Editing a minibinder against the DNA-binding protein HU

The target was HU from Lactobacillaceae, a small bacterial protein that bends DNA and helps compact the chromosome. Its sequence, which may represent one domain of the protein, was: MKEKTTKKEIVKMVAKHAEVSQSTSQQVIDALFDCIGEELAAGRDVELRRFGTFVVHTNKTRVISDISGQPATVPEHRIAKYRCGTSMRAILNGTHEGITN

The binder was a 78-residue helical miniprotein that began as: MSDDDDDMDAAQAIRLIKKIADKLIKKNPDKAPELQALADEGTEEVAENADSEDSKSIIWSIIIDVIIQLARVLEKSS

The predicted pose of the binder on its target:
Amino acid sequence: MKEKTTKKEIVKMVAKHAEVSQSTSQQVIDALFDCIGEELAAGRDVELRRFGTFVVHTNKTRVISDISGQPATVPEHRIAKYRCGTSMRAILNGTHEGITN
Amino acid sequence: MSDDDDDMDAAQAIRLIKKIADKLIKKNPDKAPELQALADEGTEEVAENADSEDSKSIIWSIIIDVIIQLARVLEKSS
Repeated sequence: MKEKTTKKEIVKMVAKHAEVSQSTSQQVIDALFDCIGEELAAGRDVELRRFGTFVVHTNKTRVISDISGQPATVPEHRIAKYRCGTSMRAILNGTHEGITN
Repeated sequence: MSDDDDDMDAAQAIRLIKKIADKLIKKNPDKAPELQALADEGTEEVAENADSEDSKSIIWSIIIDVIIQLARVLEKSS
């Protein structure tokens, strides 16, 4: 599977749905993702109903083996994960509560 | 942390509406009164529906409507 949908393609889809120019669509989408990023940086999860939740997770310090088999330390760091919600699982598996209702 | 500490549906929706509007106002200061009014109306509507049995679906519809209306204000150019 090599197919993916890019941000540019999402901008076009949103522009069509909202009946606005692609420039307006991009401006709103940029604002939305900037706001989501700010919430995550503040350590808050972001719940988007019918889509799912972006969750901030802290990975603890651990030791791994490098290419040479020598110990290497990966320090503690934060990541963001997506957690699929009930509505999205239904969409993916063909049980409809559609995003658009 | 629990979902109760972060009553995310209504409180987060209000934060997102305000933050999105603020970012759009900064880039479009000439439209600030219209953008602010839409944000204020949207946050009030979210608050009014926070305790309903259908609140999650209603709040999501409010967010989508607010985002669309903000985009339409930007599209008018005046």

The site ran from a target loop at E19 to S21, along a helix from T24 to E39, and into a loop and strand spanning R44 to R49. The binder faced it with helices 1 and 3. All structures and outcomes here came from computation, and none was measured. Each candidate was made from the best design so far and compared with it, and edits were carried forward only where noted.

The first candidate, L16→E, lost a great deal of predicted affinity. L16, on binder helix 1, had rested against the target's C35, and with glutamate the complex could not be modelled reliably. Partly burying a carboxylate is costly, and the target's acidic E39 nearby probably made matters worse.

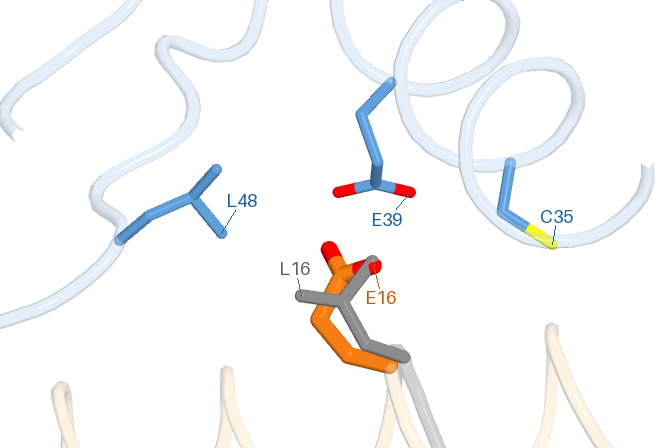
L16→E laid onto the earlier design's pose near target C35, E39 and L48, with the old side chain gray, the new one orange and target residues blue. Each close-up shows one of several predicted models, with close polar atoms joined by dashes; some don't hold up in repeat predictions, and the text doesn't count them.

With L24→I/K27→L, predicted affinity was maintained. On helix 1, L24 had lain against target Q27, V28 and A31, and isoleucine kept V28 and A31 but let go of Q27. Leucine at binder position 27 settled against Q27, which the lysine had only grazed. The pair may simply have traded one contact for another.

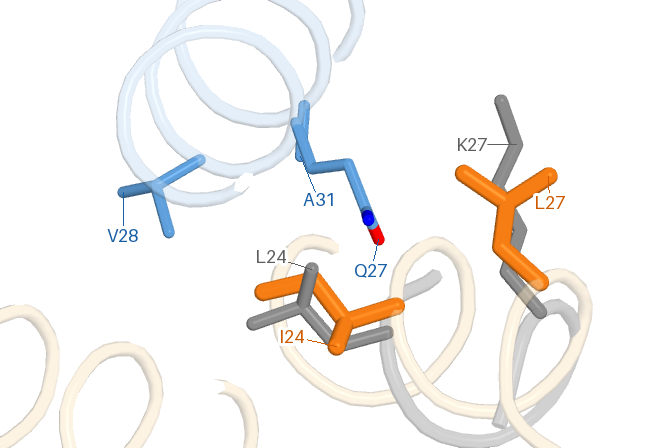
L24→I/K27→L with target Q27, V28 and A31.

The L74→Q mutant looked like a big step backward in the prediction. L74, on helix 3, had packed against target T24 and Q27, and the glutamine variant had no dependable binding mode. Those target residues are polar, but both offer carbon surface, which leucine presumably covered better than an amide could.

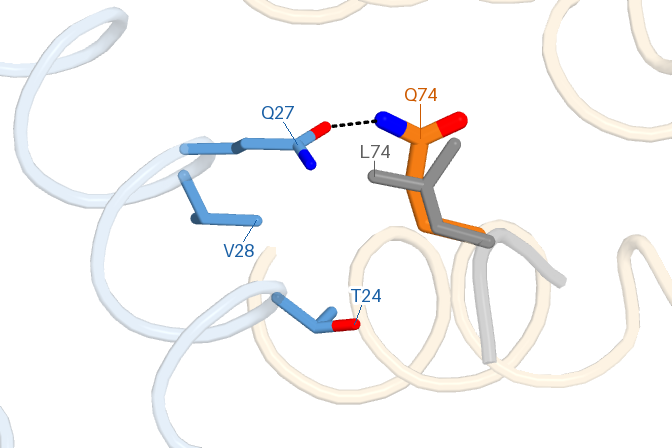
L74→Q beside target T24, Q27 and V28.

The K56→E variant kept its predicted affinity. The helix 3 lysine had only brushed target R49, whereas glutamate lay against it and formed a salt bridge. An exposed ion pair often repays little more than the cost of displacing water, which may be why it brought no gain.

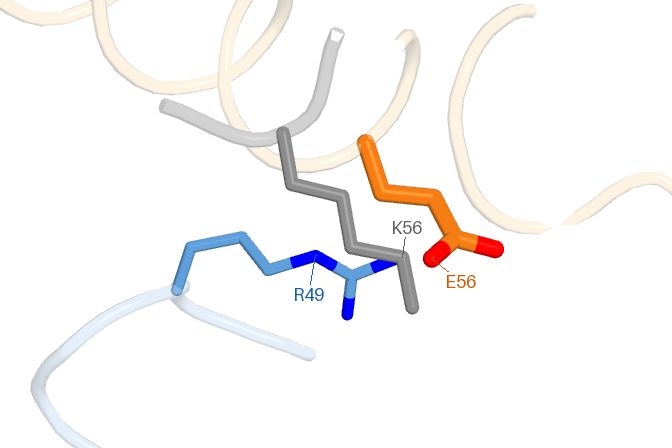
K56→E next to target R49.

For R72→E, computed affinity worsened. R72, on helix 3, had made only glancing contact with target A18, yet the glutamate variant could not be placed with confidence. So light a contact did not explain the loss, though bringing a negative charge toward the target's E19 might have contributed.

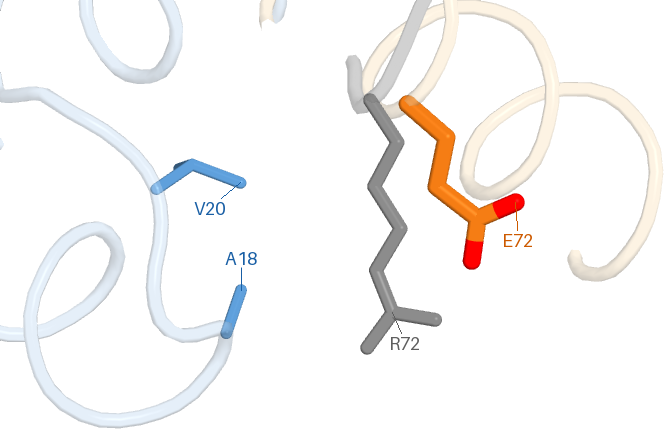
R72→E near target A18 and V20.

K23→E came out as a major setback for predicted binding. This helix 1 lysine had laid its chain across target A31, D34 and C35 and formed a salt bridge with E38. No trustworthy complex emerged with glutamate, which likely replaced that attraction with repulsion from D34 and E38.

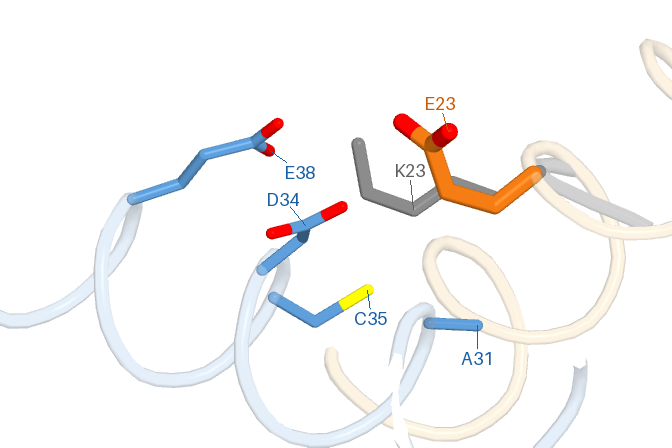
K23→E with target A31, D34, C35 and E38.

The E75→T variant lost much of its predicted affinity. From helix 3, E75 had packed against target V20 and S21 and hydrogen bonded to the S21 backbone and to the side chains of S21 and T24. Threonine left the binder's placement uncertain. A carboxylate suits the donors clustered at the start of a helix, and a short, neutral side chain probably could not satisfy them.

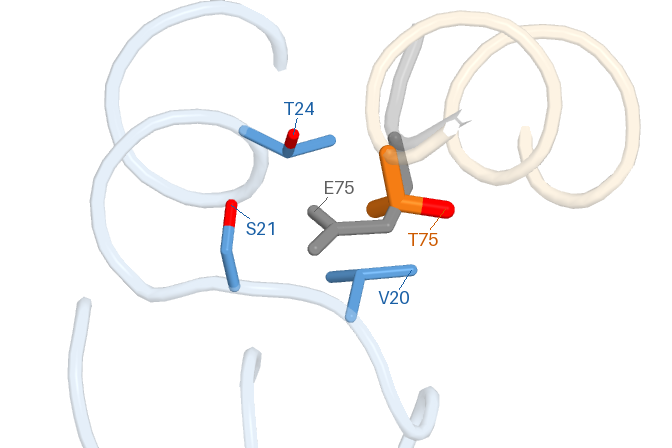
E75→T beside target V20, S21 and T24.

With A71→L, computed affinity fell sharply. The helix 3 alanine had sat just within reach of target V20, T24 and V28, and leucine yielded no convincing arrangement. I read this as crowding: the surfaces were probably too close here to admit a larger side chain.

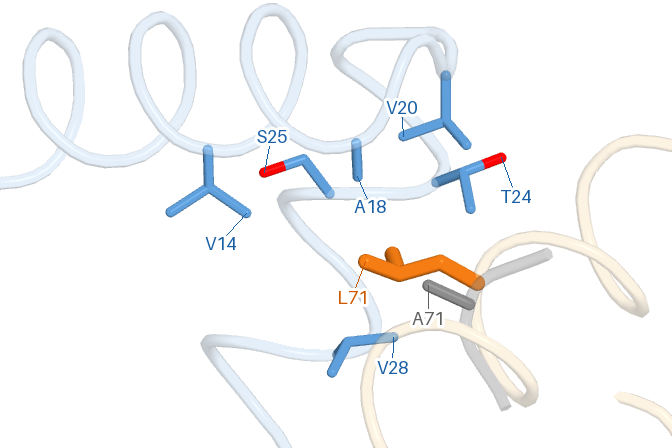
A71→L among target A18, V20, T24 and V28.

The R15→Q/I20→F mutant looked far weaker in the prediction, with no reliable complex. On helix 1, R15 had formed a salt bridge with target E39, despite lying near the positive R44, and I20 had nestled against A31, L32 and C35. Losing the charge or forcing in a ring could each have hurt, and the two could not be separated.

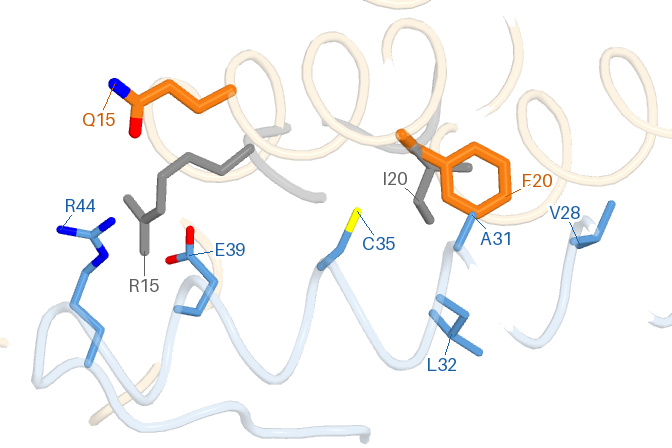
R15→Q/I20→F with target A31, L32, C35, E39 and R44.

The M1→S/E75→D variant gained predicted affinity and became the best design so far, so both edits were carried forward. Neither residue at the binder's first position held a lasting contact with the target. D75 kept the glutamate's packing on target V20 and S21 and its hydrogen bonds to S21 and T24. A shorter carboxylate may pay less to be held in place, which would also fit the loss with threonine. Still, the contacts were unchanged and neither edit was tested alone, so the credit stayed unassigned.

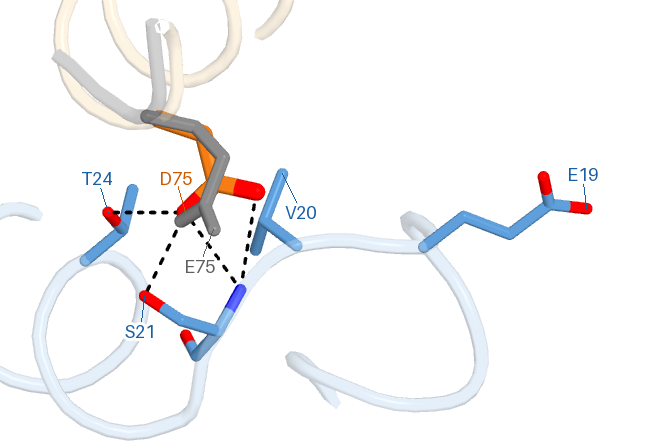
E75→D beside target E19, V20, S21 and T24.

For L16→M, predicted affinity held steady. Leucine's packing on target C35 gave way to lighter contact spread over L32, C35, I36 and E39. Taken with the glutamate result, this suggested that the position needed a nonpolar side chain but allowed some latitude in shape.

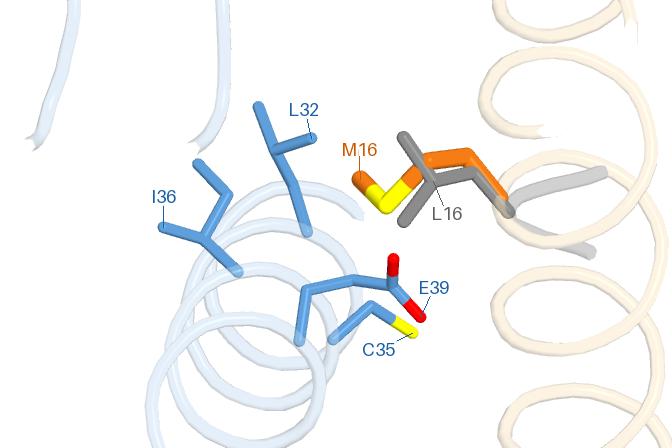
L16→M with target L32, C35, I36 and E39.

Q12→H looked like a long step backward in modelled affinity. In the best design so far, this helix 1 glutamine hydrogen bonded to target E39 and the backbone of D45. With histidine, the binder had no well-defined position on the target. A rigid ring probably could not reach both partners as the flexible amide had.

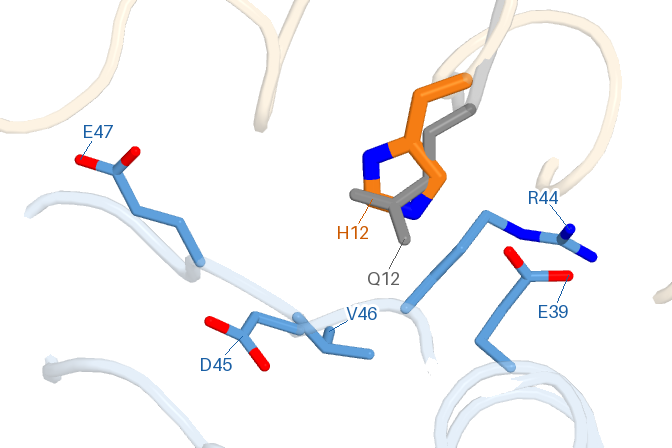
Q12→H near target E39, R44, D45, V46 and E47.

The S2→N variant retained its predicted affinity. Neither side chain, in the binder's N-terminal loop, stayed in contact with the target, so this exchange of small polar residues had little to act on.

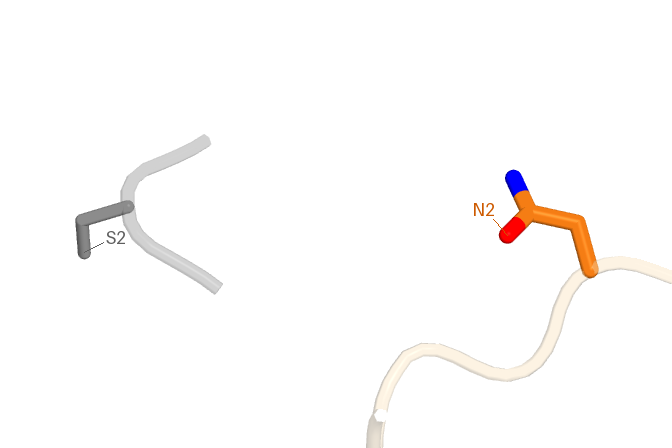
S2→N with the old binder laid onto the new pose and no target residue close enough to draw.

With D7→G, computed affinity improved, and this candidate became the best design so far. The aspartate, also in the N-terminal loop, had had no persistent partner, whereas the glycine backbone hydrogen bonded to target E47. Glycine may have let the loop bend toward the target's strand while removing a negative charge from the approach to E47. The gain came even though binder K19 lost its salt bridge with target E39.

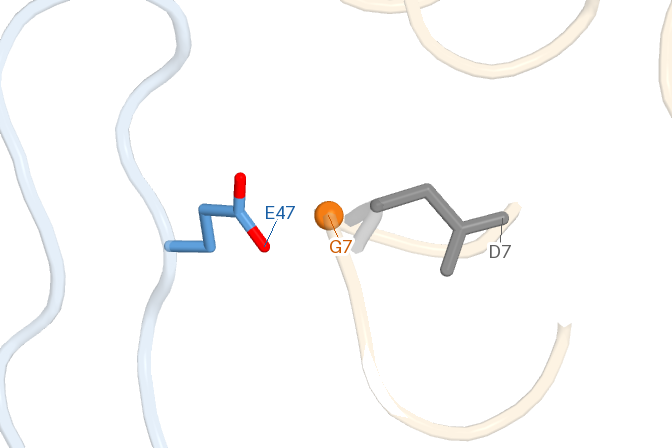
D7→G next to target E47.

The Q12→E/W60→I mutant looked much worse in the prediction and gave no credible complex. Glutamate lacks the amide donor that Q12 had offered target E39 and the D45 backbone, and it would bring a like charge toward E39. On helix 3, W60 had covered target L48 and R49 with a broad ring that isoleucine could hardly match. Either edit, or both, could have been responsible.

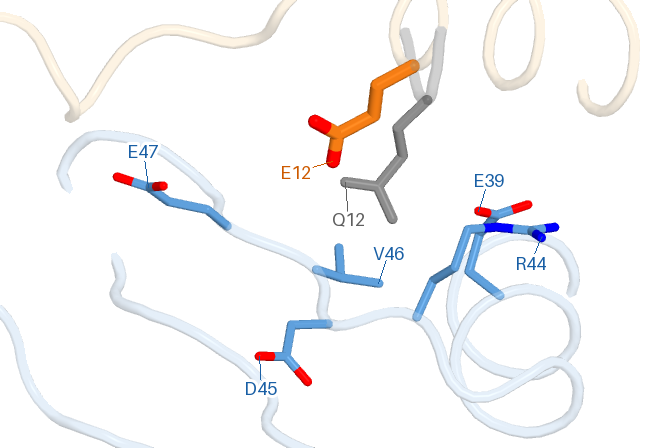
Q12→E near target E39, R44, D45, V46 and E47.

The S57→R variant gained predicted affinity and took over as the best design so far. Both the old and new side chains on helix 3 packed against target R49. Arginines can stack despite their like charges, and the longer chain may have covered more surface. Elsewhere, binder K19 recovered its salt bridge with target E39 while also moving near the positive R44. The contacts alone did not settle the cause.

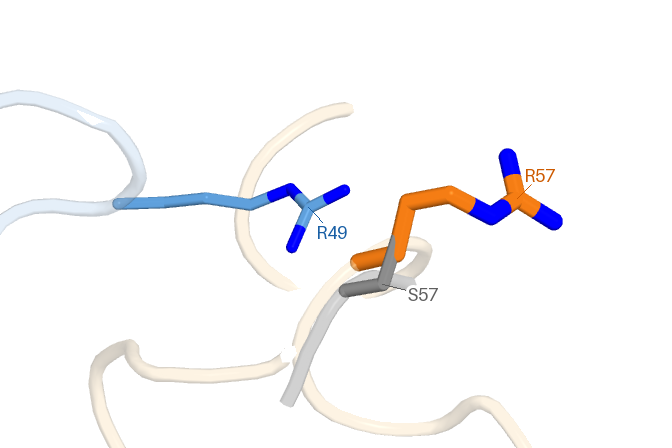
S57→R against target R49.

For S78→Q, predicted affinity was essentially unchanged, and the edit was not kept. Neither residue at the binder's C-terminus engaged the target consistently. A backbone hydrogen bond from binder D5 to target R49 appeared far from the edit, without evident benefit.

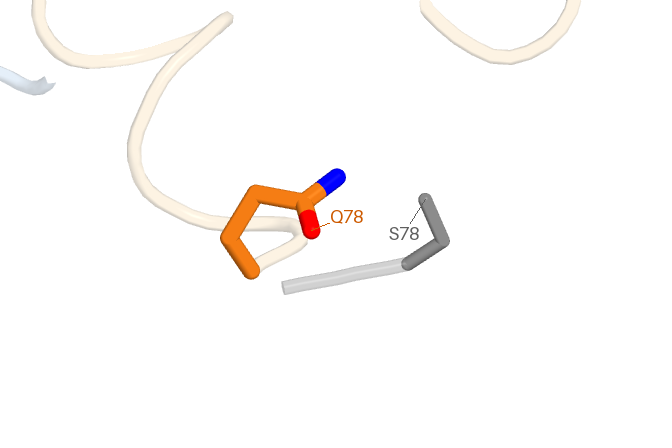
S78→Q with the old binder laid onto the new pose and no target residue near enough to show.

The best design overall carried M1→S/D7→G/S57→R/E75→D. It was predicted to bind far better than the starting design, and its interface was modelled with confidence. Its sequence was: SSDDDDGMDAAQAIRLIKKIADKLIKKNPDKAPELQALADEGTEEVAENADSEDSKRIIWSIIIDVIIQLARVLDKSS

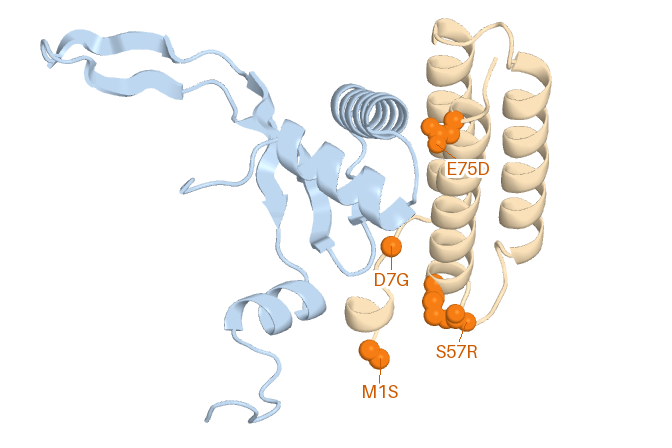
The whole final complex, with the target pale blue, the binder pale orange and side chains that differ from the start as orange spheres.

Along the target's helix, the predictions favored a nonpolar center with positive charge beside it. Binder I20, L24 and L74 covered the stretch from target T24 to C35, with leucine or methionine acceptable at binder position 16 and alanine preferred to leucine at 71. Binder R15, K19 and K23 met the target's acidic E38 and E39, although only K23 was tested alone.

At one end of the site, the predictions favored a carboxylate at binder position 75 for target S21 and T24, and arginine at 72, which in the final model hydrogen bonded to the backbone of target A18. At the other end, they favored glutamine at binder position 12 for target E39 and D45, glycine at 7 where the backbone of binder G7 and M8 met target E47, and arginine at 57 against target R49, alongside binder W60.

The changes to avoid, by these predictions, were acids at binder positions 16, 23 and 72, a polar replacement for L74, bulk at 71, histidine at 12 and loss of the carboxylate at 75. An extra salt bridge from position 56 and polar swaps at 2 and 78 offered no computed advantage.